# Substitutions in a nanobody against a streptococcal toxin

A tryptophan sits on a strand of the target, in a site it shares with other aromatic rings, several lysines and the protein's N-terminal segment. That target is a type II toxin-antitoxin system PemK/MazF family toxin from Streptococcus.

Target sequence: MKISFEKGKLGKLSQGDLVWLDPNPVQGHEQGNYRPYVVISREETNRSNVVTLLPLTKTERKLPFRYPVEFSKYRGWVVIDQPRAFDLRDRFYQFDDEEFLSKAELGDILGRFKAIFF

Starting nanobody: QVQLVESGGGSVQAGGSLRLSCVASGDISNIIAYGWFRQAPGKEREGVAALITSSGIAYYADSVKGRFTVSLDNAKNTVYLQMNSLKPEDTALYYCAALKAIISGSTYDNLKMYWGQGTQVTVSA

Here is the predicted structure of the unmutated complex.
Amino acid sequence: MKISFEKGKLGKLSQGDLVWLDPNPVQGHEQGNYRPYVVISREETNRSNVVTLLPLTKTERKLPFRYPVEFSKYRGWVVIDQPRAFDLRDRFYQFDDEEFLSKAELGDILGRFKAIFF
Amino acid sequence: QVQLVESGGGSVQAGGSLRLSCVASGDISNIIAYGWFRQAPGKEREGVAALITSSGIAYYADSVKGRFTVSLDNAKNTVYLQMNSLKPEDTALYYCAALKAIISGSTYDNLKMYWGQGTQVTVSA
């Protein structure tokens, strides 16, 4: 587990990484309720600190845009049709560089993402 | 649900040392990390140090590496910040923080950060 002490300072995020961040930070810069996402933007884009993420949910829905995943600390579905962009310079976030999608899972998710939007 | 109480702040001359303490109480299950943050007047709150409870791995801001040490006494639920070679720019209100995993079933739902009230550190030239 890596924890940001300074906004935007944890280093590089890679496609498929599990990230925890607060999507609705409170006024006054305190961020206190972190939810899970997977990174889909490429590392070279992430160097700007603006990253594109797909939310994770524990709510099952029988849709082609819900992909089941199991991490050591999270089990649920990737919500492929709801991409979110976040600027990591204005928030704290946490990730564990041992918690990431397999190459097969990432390939499947990105393929479905492309089919929806391109 | 988690209460954090800092102590050990005070005034010291440059080059001096202080040891901050933070006692965690309440529902302290599943705290995955403790952190120290600071806020100087007119500045945003910044991270100083953090400790991962499961591994004991510590992280430090570049401005304090080699001078500050974070540690945890699990038996007392107390996290410490040993501050050596203090500089006037270390003057700030220092906050303890705890990152708690909120669990449903066998997996995490979310992570929640809890904050203490802060303890003042003043370093004179």

All structures and binding effects here are inferred by computation rather than measured. Numbering is sequential along each chain, with no antibody scheme applied.

## Glycine in place of Ser104, phenylalanine in place of Tyr108 and Asp109

What do these three CDR3 substitutions do?

Prediction: The design scores far below the starting nanobody, which remains the current lead. Originally, Ser104 grazes target Lys58 and Asp109 forms a salt bridge with it. Tyr108 rests against target Trp20 and Lys73 and makes backbone hydrogen bonds. The variant has no reliable placement, so losing the charge pair is only one possible cause.

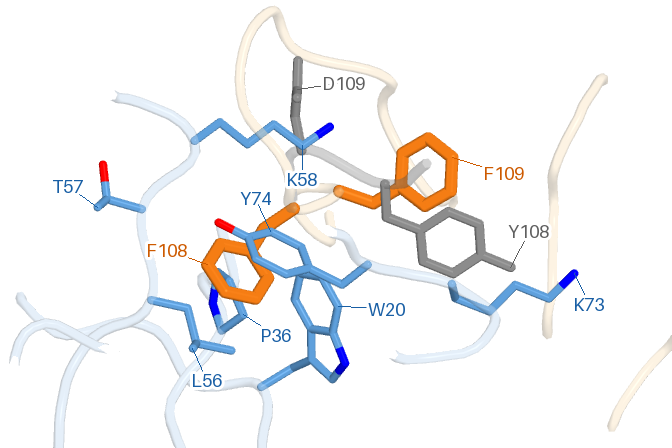
Phenylalanine in place of Tyr108 and Asp109, overlaid on the earlier pose near target Trp20, Lys58 and Lys73, with old side chains gray, new ones orange and target residues blue. These views use one predicted model apiece and draw its polar contacts as dashes; the description keeps to bonds found in a majority of the models.

## Lysine in place of Leu99

How does a positive charge fare at this CDR3 position?

Prediction: It is expected to make a much weaker binder. Leu99 lies against target Ile3, Tyr34 and Gln94, while the lysine variant cannot be placed with confidence. Burying a charge in this largely nonpolar patch is probably costly.

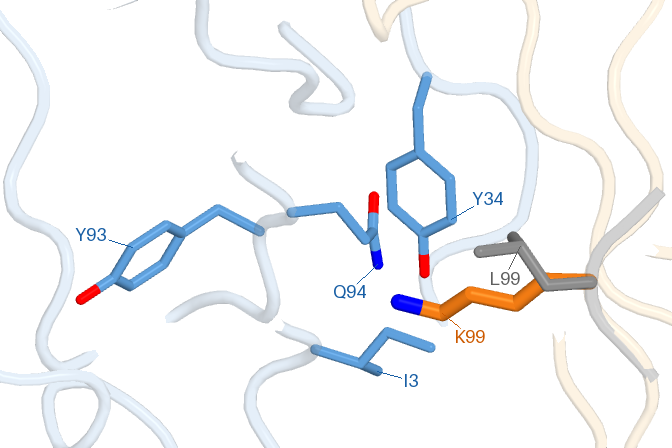
Lysine in place of Leu99, overlaid on the earlier pose beside target Ile3, Tyr34 and Gln94.

## Histidine in place of Ala50

What follows from a larger, polar side chain in CDR2?

Prediction: The design is predicted to bind more tightly and becomes the current lead. Alanine touches only target Phe5. Histidine keeps that contact, reaches target Ile3 and hydrogen-bonds to its backbone. A ring that can both pack and bond plausibly suits this segment.

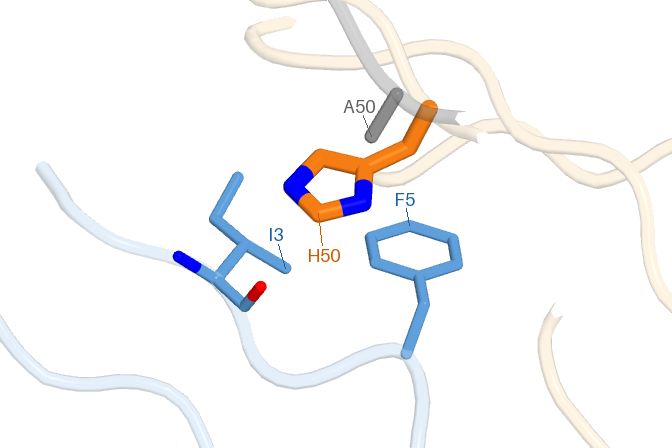
Histidine in place of Ala50, with target Ile3 and Phe5.

## Leucine in place of Ser29, phenylalanine in place of Asn110

What if CDR1 and CDR3 each gain a hydrophobic residue?

Prediction: The pair scores above the current lead, and both are kept. Position 29 has no lasting target contact in either form, while Phe110 trades a hydrogen bond with target Asn33 for packing against it.

Nearby, Ser104 gains a backbone hydrogen bond to target Lys58, and Thr107 bonds to the backbone of target Arg75. Asp109 now packs against that lysine without its salt bridge. CDR3 may be settling differently, but neither substitution can be credited alone.

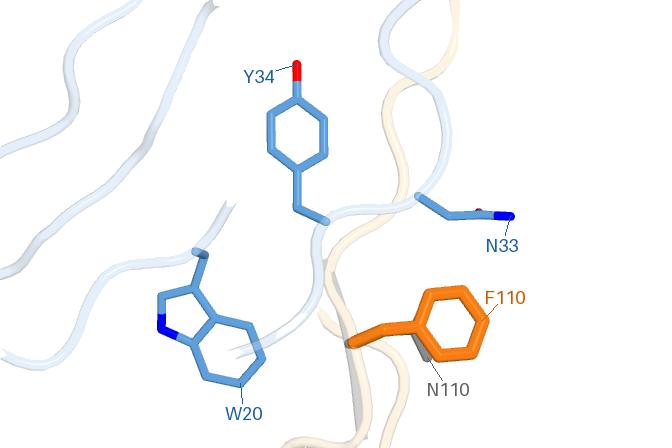
Phenylalanine in place of Asn110, with target Trp20, Asn33 and Tyr34.

## Threonine in place of Ser55

Does an extra methyl group in CDR2 matter?

Prediction: The design scores about level with the current lead, and serine stays. Neither residue touches the target consistently, which probably explains the indifference.

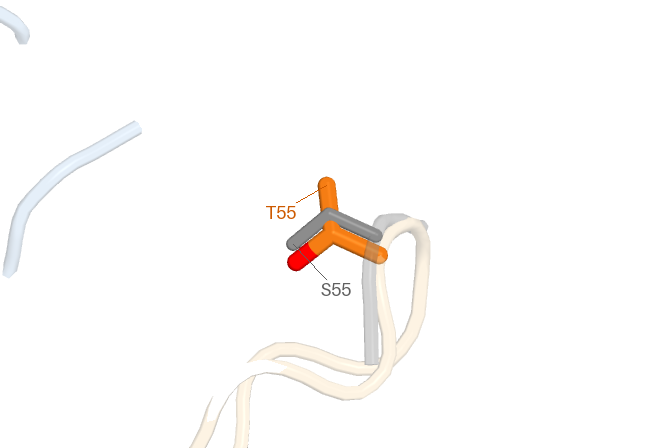
Threonine in place of Ser55, with no target residue near enough to draw.

## Phenylalanine in place of Ile32, valine in place of Leu99

How does a larger CDR1 residue combine with a smaller one in CDR3?

Prediction: The combination is far inferior by the score. In the current lead, Ile32 meets target Met1, and Leu99 spans target Ile3, Tyr34 and Gln94. Both replacements are hydrophobic, suggesting a problem of shape, but no dependable complex emerges to confirm it.

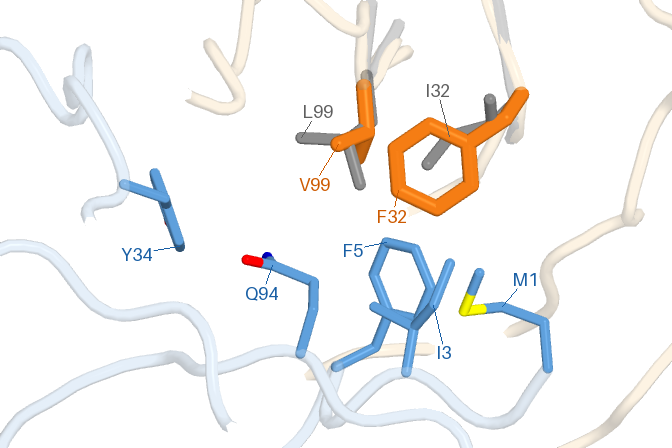
Phenylalanine in place of Ile32 and valine in place of Leu99, with target Met1, Ile3, Tyr34 and Gln94.

## Aspartate in place of Ala33, phenylalanine in place of Leu111

What about an acid in CDR1 and a ring in CDR3?

Prediction: Together they are predicted to impair binding severely. Ala33 brushes target Ile3, while Leu111 leans on target Trp20 and pairs its backbone with that of target Tyr34. The new contacts are uncertain. Charge beside a nonpolar residue or crowding at the tryptophan could be responsible.

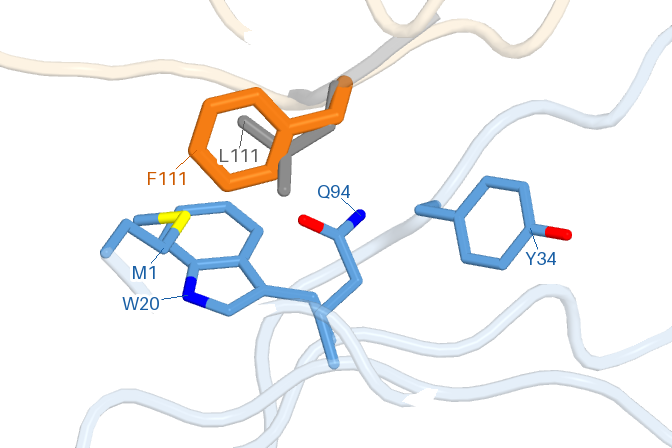
Phenylalanine in place of Leu111, with target Trp20, Tyr34 and Gln94.

## Isoleucine in place of Tyr59 and Thr107, threonine in place of Met113

How do one CDR2 and two CDR3 substitutions fare together?

Prediction: The design is expected to be a far weaker binder. Tyr59 only skims target Met1 and Lys2, but Met113 lies against target Tyr34, and Thr107 hydrogen-bonds to target Lys58 and the backbone of target Arg75. Isoleucine removes the hydroxyl at 107, and threonine shortens the reach at 113. Either might matter, though the variant's placement is too uncertain to tell.

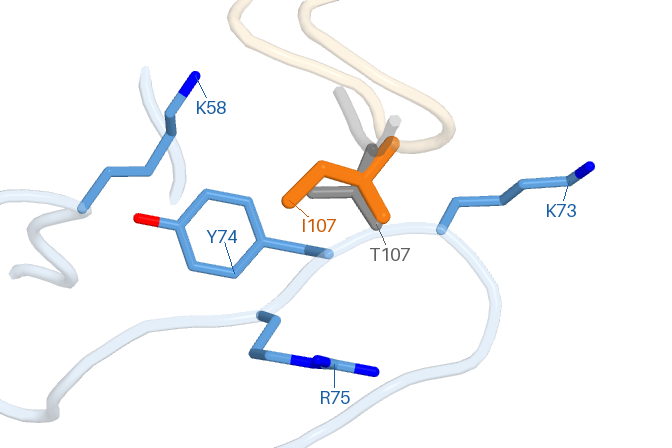
Isoleucine in place of Thr107, with target Lys58, Lys73, Tyr74 and Arg75.

## Valine in place of Leu99

What does this CDR3 substitution do by itself?

Prediction: The design is predicted to bind more weakly. Leucine's packing with target Ile3, Tyr34 and Gln94 dwindles to a glancing touch on the glutamine, so valine seems too short. The larger drop when Phe32 accompanies it suggests that the phenylalanine adds its own cost.

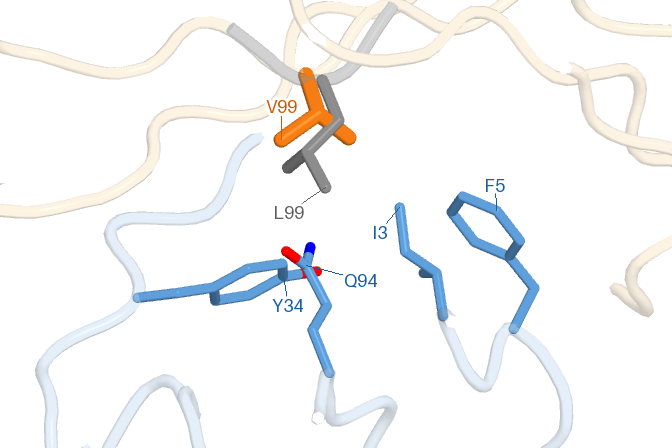
Valine in place of Leu99, with target Ile3, Tyr34 and Gln94.

## Serine in place of Gly35, threonine in place of Ile52, valine in place of Ser104

What comes of one substitution in each CDR?

Prediction: The design is superior by the score, and all three carry forward. Local contacts hardly change: position 35 has no stable partner, 52 grazes target Met1, and 104 keeps its packing and backbone hydrogen bond with target Lys58.

Elsewhere, His50 now bonds to the backbone of target Met1. Phe37 gains contact with target Ile3 as Leu99 loses it, and Glu46 approaches the like-charged target Glu6. These mixed shifts do not clearly explain the gain.

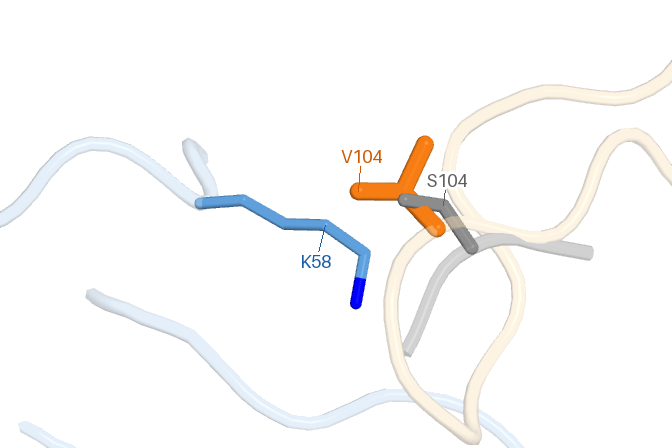
Valine in place of Ser104, with target Lys58.

## Tyrosine in place of Leu111

How does an aromatic residue fare here in CDR3, with nothing else changed?

Prediction: It scores far below the current lead. Leu111 now fits against both target Trp20 and Gln94, whereas the tyrosine variant finds no convincing position on the toxin. The space probably favors a compact, nonpolar side chain.

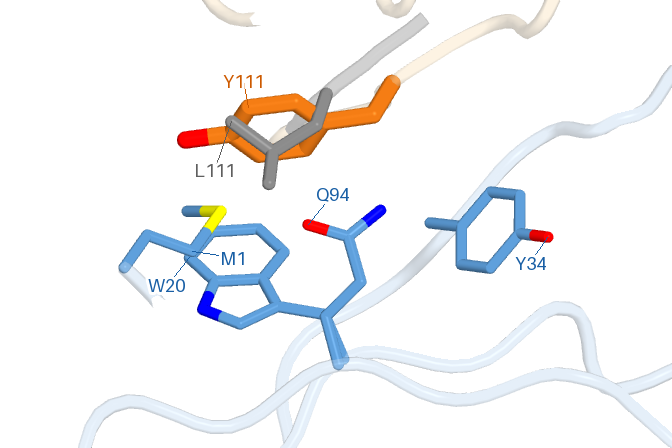
Tyrosine in place of Leu111, with target Trp20, Tyr34 and Gln94.

## Alanine in place of His50

What happens when this CDR2 position returns to its original residue?

Prediction: The reversal is predicted to impair binding. Alanine still touches target Ile3 and Phe5, but the hydrogen bond to the backbone of target Met1 disappears. Ala33 picks up target Ile3 while Phe37 shifts from it to target Phe5, apparently without making up the loss.

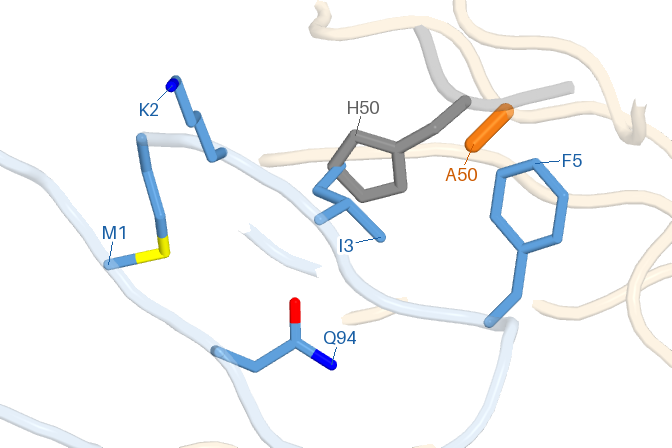
Alanine in place of His50, with target Met1, Ile3 and Phe5.

## Valine in place of His50

What does a branched hydrophobic residue do in the same spot?

Prediction: The design is expected to be a weaker binder, so histidine stays. Valine contacts target Ile3 and Phe5 but cannot supply the hydrogen bond, and the binder's Phe37, Tyr59 and Leu111 each lose a packing contact. As with alanine, hydrophobic contact alone seems not to match histidine.

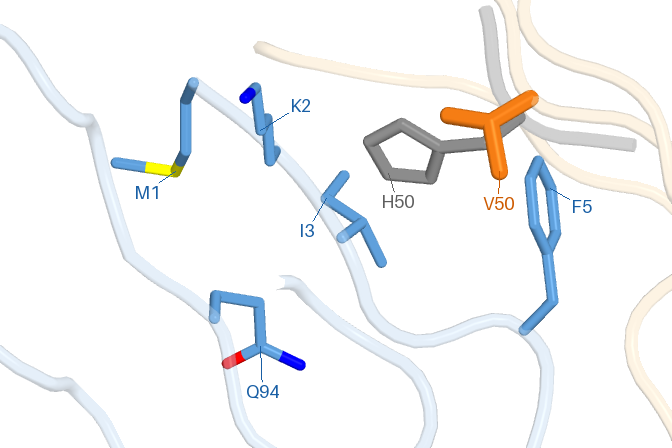
Valine in place of His50, with target Met1, Ile3 and Phe5.

## Arginine in place of Thr107, lysine in place of Leu111

What is the effect of two more positive charges in CDR3?

Prediction: The design is predicted to bind far more weakly. Thr107 normally nestles among target Lys58, Lys73, Tyr74 and Arg75, where arginine could be repelled. Lysine brings charge to where Leu111 meets target Trp20 and Gln94. Without a trustworthy model of the complex, both explanations remain tentative.

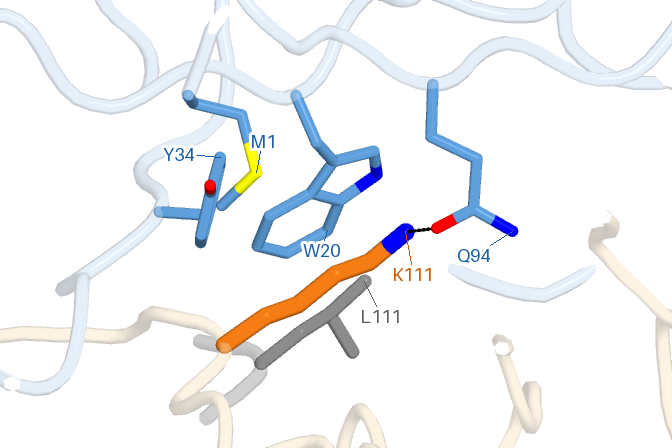
Lysine in place of Leu111, with target Trp20, Tyr34 and Gln94.

## Leucine in place of His50, tyrosine in place of Asp109

How does this pairing of CDR2 and CDR3 substitutions fare?

Prediction: It is far inferior by the score and is not kept. Leucine cannot reproduce histidine's bond to target Met1, and tyrosine puts a bulky, neutral ring where Asp109 adjoins target Lys58. The variant's contacts are unresolved, and the two effects cannot be separated.

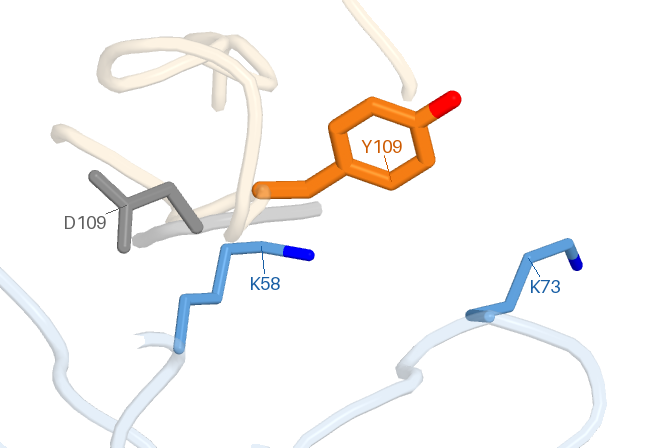
Tyrosine in place of Asp109, overlaid on the earlier pose near target Lys58 and Lys73.

## What this target wants from a binder

The best design overall carries Leu29, Ser35, His50, Thr52, Val104 and Phe110. It scores far above the start, and its interface is modelled with confidence.

Final sequence: QVQLVESGGGSVQAGGSLRLSCVASGDILNIIAYSWFRQAPGKEREGVAHLTTSSGIAYYADSVKGRFTVSLDNAKNTVYLQMNSLKPEDTALYYCAALKAIIVGSTYDFLKMYWGQGTQVTVSA

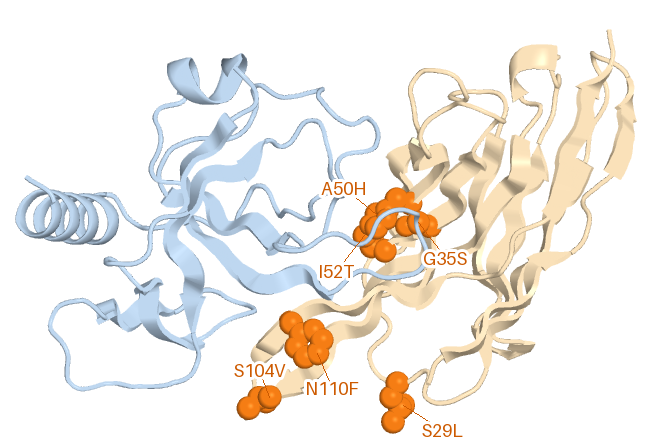
The whole final complex, with the target pale blue, the binder pale orange and side chains that differ from the start as orange spheres.

The predictions favor a binder that holds two regions. At the target's N-terminal segment, the binder's Ile32, Phe37 and Tyr59 supply packing, and Gly47 pairs backbones with target Phe5. Histidine at 50, which both packs and hydrogen-bonds, is preferred over alanine or valine. It is the only gain traced to a single substitution.

CDR3 covers the region around target Trp20, Tyr34 and Lys58. Here the predictions favor leucine at binder positions 99 and 111, and argue against lysine or valine at 99 and tyrosine at 111. More tentatively, because the evidence comes from combined substitutions, they favor keeping the binder's small, polar Thr107, aromatic Tyr108, acidic Asp109 and long, nonpolar Met113, and avoiding extra positive charge beside the target's lysines and arginine.